An antibody Fv against a thioredoxin from Candidatus Poseidoniales

The surface covered by this antibody Fv centres on a loop of the target that presents a glutamate, a serine, a proline and a leucine. On one side lie a short stretch of strand, the amino terminus and a neighbouring loop, and on the other the helix near the carboxyl terminus. The target is a thioredoxin from Candidatus Poseidoniales, and the sequence shown may be one domain of the protein. All structures and outcomes here are computed predictions, and none has been confirmed by experiment.

Target sequence: MHLRAMTHVDEALGQGGRITLLVIGRPGCDDCTRWHHELEQWEGSPLLDIVTLNIRSDLGSSFKEANTWASHIDMVPFNVLYVNGEACAHWNGGQLTGLTDRLAQTGGSPSS

Starting design: VH: QVQLKESGPGLVAPSQSLSITCTVSGFSLTSYDVNWVRQPPGKGLEWLGMILFGGSTVYNSALKSRLSISKDNSKSQVFLKMNSLHTDDTARYYCARAKGKGFAYWGQGTTLTVSS VL: DIQMTQSPASLSASVGETVTITCRASGNLIGYLAWYQQKQGKSPQLLVYYADKLADGVPSRFSGSGSGTQYSLKINSLQPEDFGSYYCQHFSYNSITFGGGTKLEIK

Here is the predicted structure of the unmutated complex.
């Protein structure tokens, strides 16, 4: 799957029939690097977007201001799954089975 | 090795229903979505819909009222059903699987002819 | 829904020429565009995905480019085996859309 960096704090996540995985990490996180690599090798789903955020960046600080729950993240990589614009699952860790199990549980319905 | 293979009735009368099976191997239907695409003779490709690995479905809006996609994960089979067939539904029908945002894996297709 | 306009609808060229096929969208695709080759009687084959990434086994004479609403497939040094039909494809919210196709004929 292609991973793209978040560009705006108010970026629409999981909207328009999409499913968005937000992957939150930090510089120097070896587990984050391995998770990004595993996601890049994974052939995935055509409706899944994967968006990355460096929580230590200026954008990361703005994201935490807009999303107060993100200030309590203590372990990275941290994942948030958005469907229909709403966060429906969140977890730490970088294992593909964690993602695919949660995607299967949501039913993956991207449409209204 | 990822493989998809379509099988269907070949010939169907108008107003009847179509049922086509896509049998997959080399991947699990619990991990990957499957898409349906058709191509009328001498014409372009038309996406019909998909079943996501979680079981939800997305359809081409122009055909949504006539389409149903389902699957049996344990049999590695995906089913396309189309009701109220017209002669315009004559086409080669494919199932396909993506790699990221591109259909990297296609079946060979099966021809459906809708004729009285 | 995003509308896709592919051009030209047909194209004739000689072996060794360079050709370009264009796909134009009614809205920003953010690079979510694929290109396919289809030889007569065969299934489509993925050439390019994410606008500019070559699929496995695709010759380097093929290249994809573009951003926003306009994307192109370029074939350098056209070979006899390159004749056939070409399709662009977009993954949009709620649907997946193919372009109308381009028939490439070798002179």

Antibody residues are marked HC for the heavy chain or LC for the light chain and are numbered sequentially along each chain, not by a standard antibody scheme. Unmarked residues belong to the target. Each design is made from, and compared with, the best design so far, called the incumbent.

For HC G54A, in CDR-H2, the prediction is that binding goes down. The glycine only grazes A104 in the target's helix, yet with alanine the complex can no longer be modelled reliably. The position may lack room for a methyl group, or the loop may need a backbone shape that glycine adopts most easily.

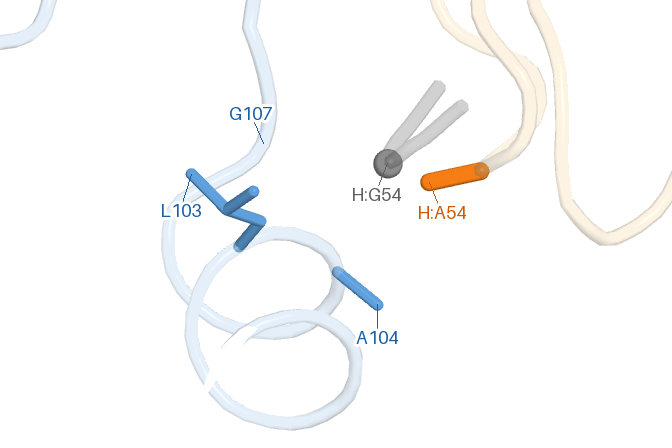
HC G54A near L103, A104 and G107, with the old side chain in gray, the new one in orange and target residues in blue. Each close-up shows one of several predicted models, with close polar atoms joined by dashes; the discussion ignores those that don't recur across predictions.

If HC D33P is introduced in CDR-H1, binding is expected to suffer. The aspartate hydrogen bonds to S45 in the central loop, whereas the proline variant finds no dependable position on the target. Proline cannot make that side-chain bond and also constrains the backbone, and either could be responsible.

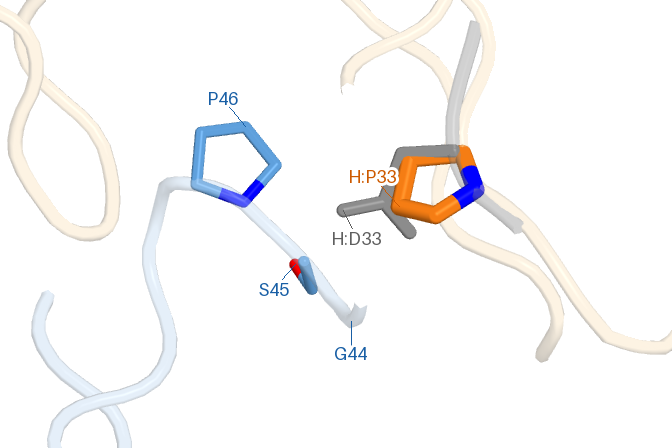
HC D33P, laid onto the incumbent's pose, beside G44, S45 and P46.

Relative to the incumbent, LC I30N in CDR-L1 gives a poorer predicted binder. The isoleucine makes only glancing contact with R18, and the placement of the asparagine variant is uncertain. So slight a contact does not explain the result, though the hydrophobic side chain may help support its own loop.

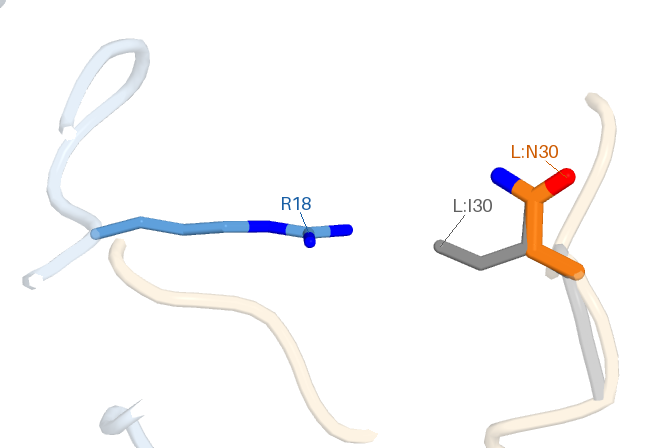
LC I30N, laid onto the incumbent's pose, beside R18.

The call for HC G100I, in CDR-H3, is weaker predicted binding. The glycine backbone hydrogen bonds to the backbone of E43, which requires the chains to approach closely. No trustworthy complex emerges with isoleucine, whose branched side chain plausibly obstructs that approach or reshapes the loop.

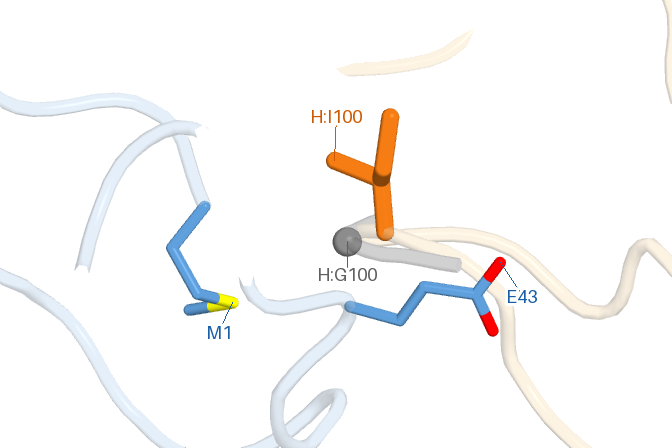
HC G100I with M1 and E43 of the target.

With HC Y105K, also in CDR-H3, the computed verdict is impaired binding. The tyrosine lies against E43 and hydrogen bonds to it, while the lysine variant has no well-defined binding mode. A positive charge might seem suited to a glutamate, but HC R97 and HC K99 already form salt bridges with it, and a flexible lysine is probably a poor substitute for the ring.

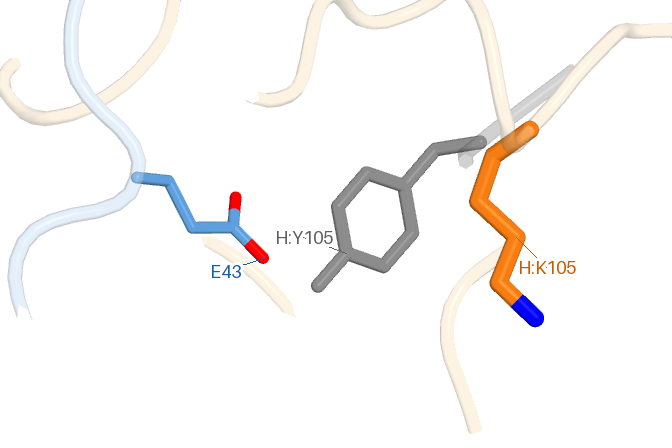
HC Y105K beside E43.

HC K101L, in the same loop, makes the antibody a poorer binder by prediction. The lysine rests on P46, hydrogen bonds to its backbone and forms a salt bridge with D49. The leucine variant cannot be placed with confidence. Leucine retains hydrocarbon bulk but has no amino group, which suggests that nonpolar contact alone is insufficient here.

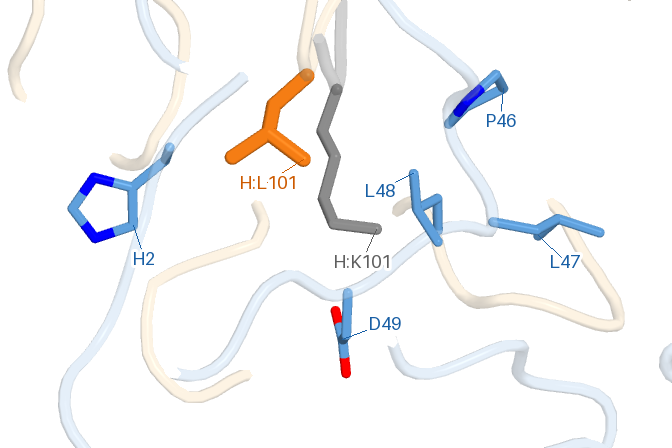
HC K101L, laid onto the incumbent's pose, with H2, P46, L47, L48 and D49.

For LC F91M, in CDR-L3, predicted binding is down. The phenylalanine sits against P46, and with methionine the model settles on no reliable arrangement. Aromatic faces pair well with proline rings, and a flexible chain, though also hydrophobic, probably supplies a less well-shaped surface.

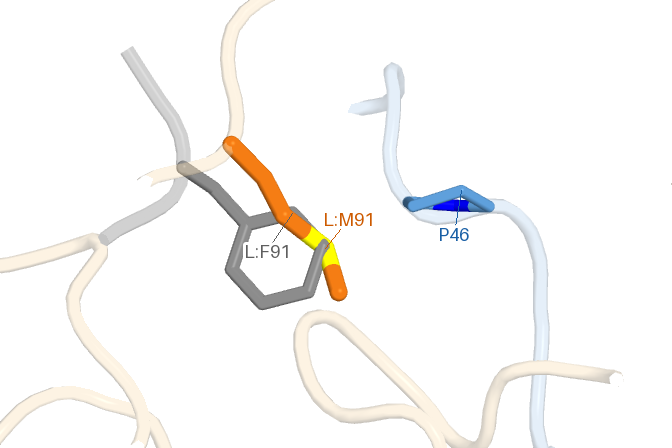
LC F91M beside P46.

If LC S92Y is introduced at the next position, binding is expected to improve greatly. The serine scarcely reaches L47, whereas the tyrosine lies against R18. An aromatic ring suits arginine's long side chain and flat, charged tip, so this contact is a likely source of the gain. The salt bridge from HC K101 to D49 disappears, evidently an affordable loss. This design becomes the incumbent, and LC Y92 is carried forward.

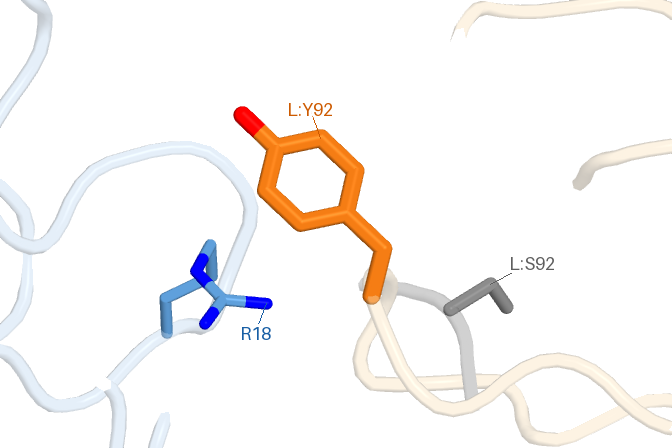
LC S92Y beside R18.

Relative to this new incumbent, LC F91A yields a poorer predicted binder. Alanine keeps only a trace of the ring's contact with P46, and a new contact between HC V58 and L47 does not compensate. Together with the methionine result, this suggests that P46 is best met by an aromatic ring.

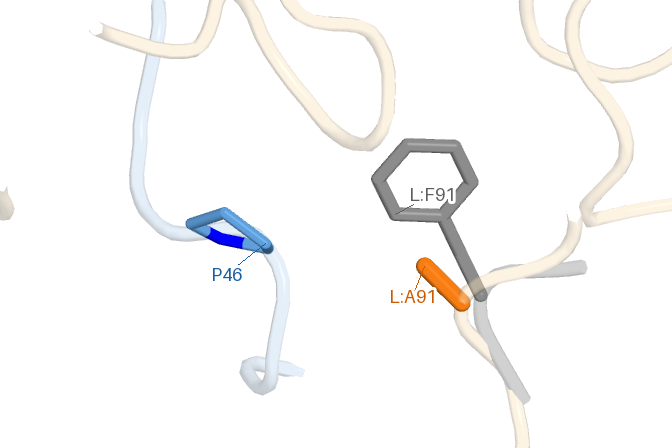
LC F91A beside P46.

The call for HC D33E is lower predicted binding. In the incumbent, the aspartate both hydrogen bonds to S45 and contacts P46. Glutamate keeps the bond but lies against S45 instead of P46. Elsewhere, the salt bridge from HC K101 to D49 returns, and LC Y32 loses its hydrogen bond to R4. Since the charge is unchanged, the extra length appears to disturb the fit.

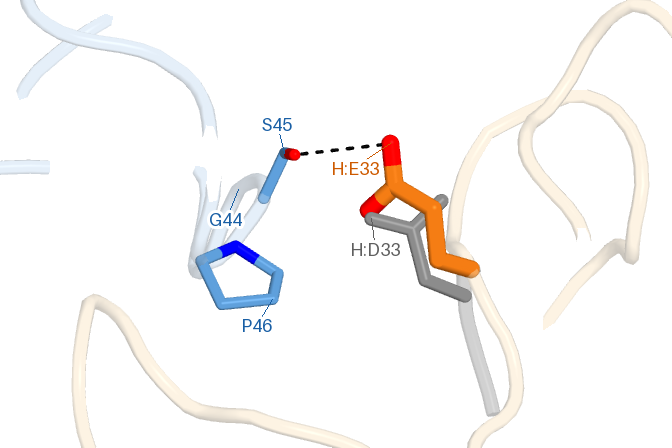
HC D33E with G44, S45 and P46.

With LC Y93T, in CDR-L3, the computed verdict is improved binding. In the incumbent this tyrosine only skims R18 and L47, and threonine is similarly light on G16 and L47. The clearer change is next door, where LC N94 now settles against L47. The benefit may therefore be indirect, with the smaller residue letting the loop sit better. This design becomes the incumbent, carrying both LC Y92 and LC T93.

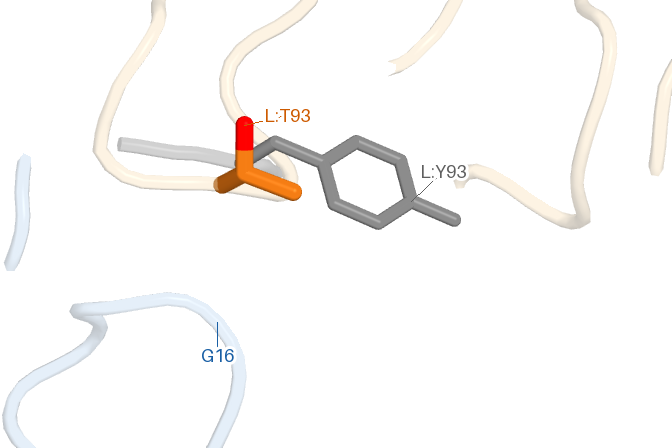
LC Y93T beside G16.

Against that incumbent, HC G54S makes a far poorer predicted binder. Serine replaces the glycine's faint contact with A104 by a hydrogen bond to the backbone of G107. LC T93 also closes on G16, but HC D33 loses its contact with P46. The new bond may come at the price of displacing the antibody on the central loop.

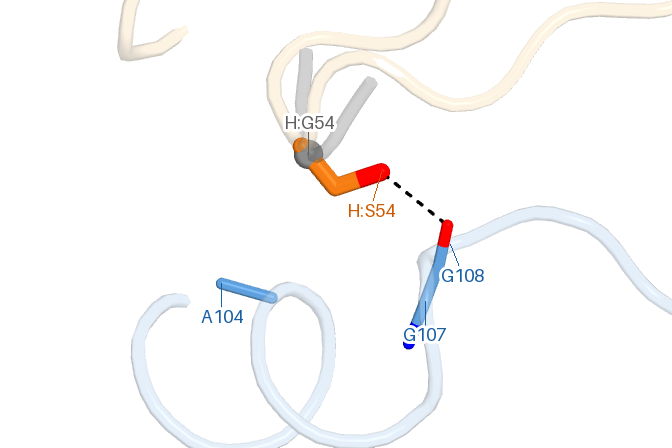
HC G54S with A104, G107 and G108.

For HC G54T, predicted binding is sharply down. Threonine presses on G107, LC Y32 gains contact with R4 and LC T93 with G16, while LC Y50 loses its hydrogen bond to the backbone of H2. Alanine, serine and threonine all fare worse than glycine, which points to a cost in adding a side chain here, even one that makes new contacts.

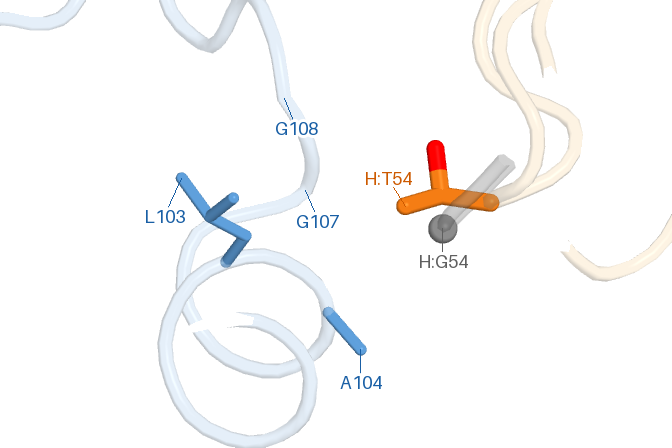
HC G54T with L103, A104, G107 and G108.

If HC R97P is introduced at the base of CDR-H3, binding is expected to be severely impaired. The arginine forms a salt bridge with E43, and the proline variant gives no credible model of the complex. Proline removes the charge and may also distort the loop, so the loss cannot be assigned to the salt bridge alone.

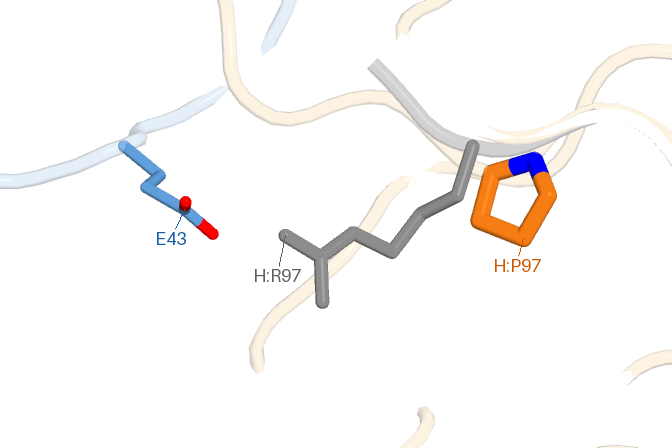
HC R97P, laid onto the incumbent's pose, beside E43.

Relative to the incumbent, HC Y105F gives a roughly equivalent predicted binder. The tyrosine's hydrogen bond to E43 is lost, and phenylalanine makes no consistent target contact. However, HC Y32 now hydrogen bonds to E43, and HC S56 gains contact with G107. Read alongside the lysine result, this suggests that the ring matters more than the hydroxyl, whose role a neighbour can take over. The incumbent keeps its tyrosine.

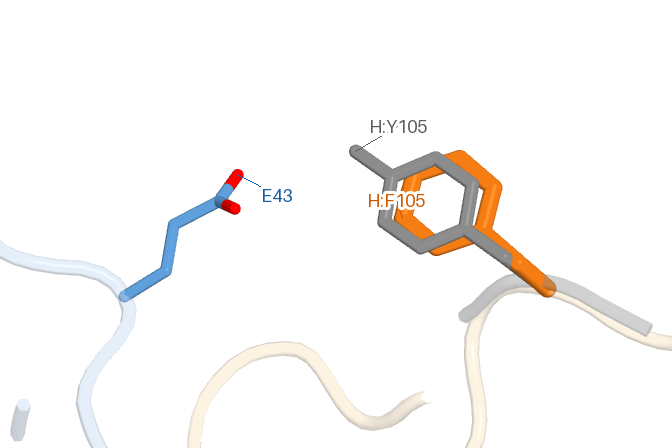
HC Y105F beside E43.

The call for HC F53W, in CDR-H2, is reduced predicted binding. The phenylalanine lies on T100, L103 and A104 of the helix. Tryptophan keeps L103 and A104 but leaves T100 and reaches W42 and S45, while HC D33 loses its contact with P46. The larger ring seems to crowd the central loop, offsetting whatever its wider reach provides.

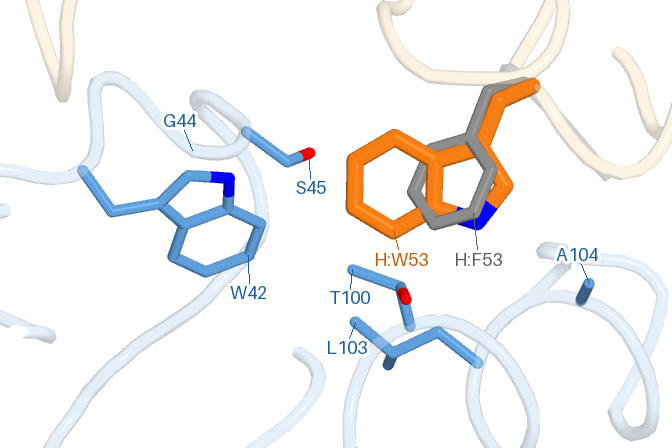
HC F53W with W42, G44, S45, T100, L103 and A104.

With HC K101R, the computed verdict is a large loss of binding. In the incumbent, the lysine rests on P46 and hydrogen bonds to the backbone of P46 and L48. Arginine preserves the charge, yet the variant's position on the target is left unresolved. Since leucine also fares worse, the site appears to need a slender chain with a compact amino tip that can reach those backbone groups.

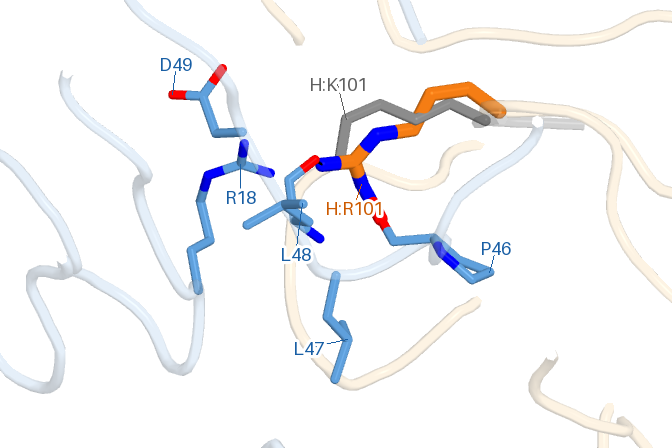
HC K101R with R18, P46, L47, L48 and D49.

The best design overall is therefore LC S92Y/Y93T, with the heavy chain unchanged. It is predicted to bind far better than the starting design, and its interface is modelled with confidence.

Final design: VH: QVQLKESGPGLVAPSQSLSITCTVSGFSLTSYDVNWVRQPPGKGLEWLGMILFGGSTVYNSALKSRLSISKDNSKSQVFLKMNSLHTDDTARYYCARAKGKGFAYWGQGTTLTVSS VL: DIQMTQSPASLSASVGETVTITCRASGNLIGYLAWYQQKQGKSPQLLVYYADKLADGVPSRFSGSGSGTQYSLKINSLQPEDFGSYYCQHFYTNSITFGGGTKLEIK

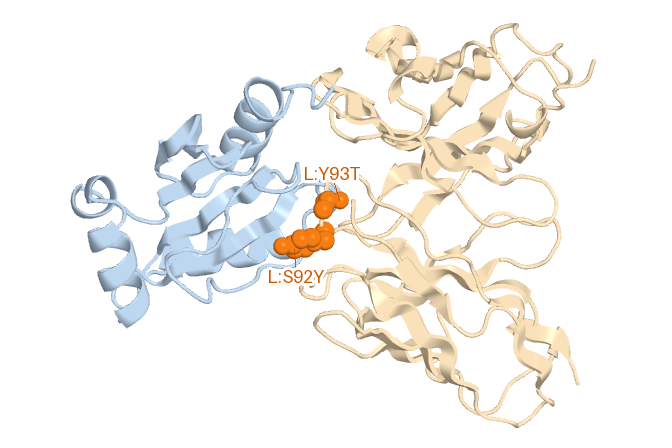
The whole final complex, with the target in pale blue, the antibody in pale orange and the side chains that differ from the start as orange spheres.

The predictions favor a binder that fits closely around the target's loop from E43 to L47. E43 is best met by arginine at HC 97 and glycine at HC 100, with tyrosine or phenylalanine at HC 105. S45 suits the short aspartate at HC 33, and P46 suits phenylalanine at LC 91 together with lysine at HC 101, whose backbone hydrogen bonds persist when its salt bridge to D49 is lost. At the helix, the predictions favor phenylalanine at HC 53 followed by glycine at HC 54. On the opposite flank, they favor tyrosine at LC 92 against R18, the smaller threonine at LC 93 and the original isoleucine at LC 30. HC M50 and HC L52 also cover L47, LC Y32 bonds to R4 and D49, and LC Y50 to H2, although these positions remain untested.

The changes to avoid, by the same predictions, are side chains at the contacting glycines, proline at HC 33 or HC 97, nonaromatic residues at LC 91 or HC 105, and larger look-alikes at HC 33, HC 53 or HC 101. The modelled gains come from CDR-L3 positions that make little contact in the incumbent, whereas added bulk at the closely fitted sites is disfavored even when it creates new contacts.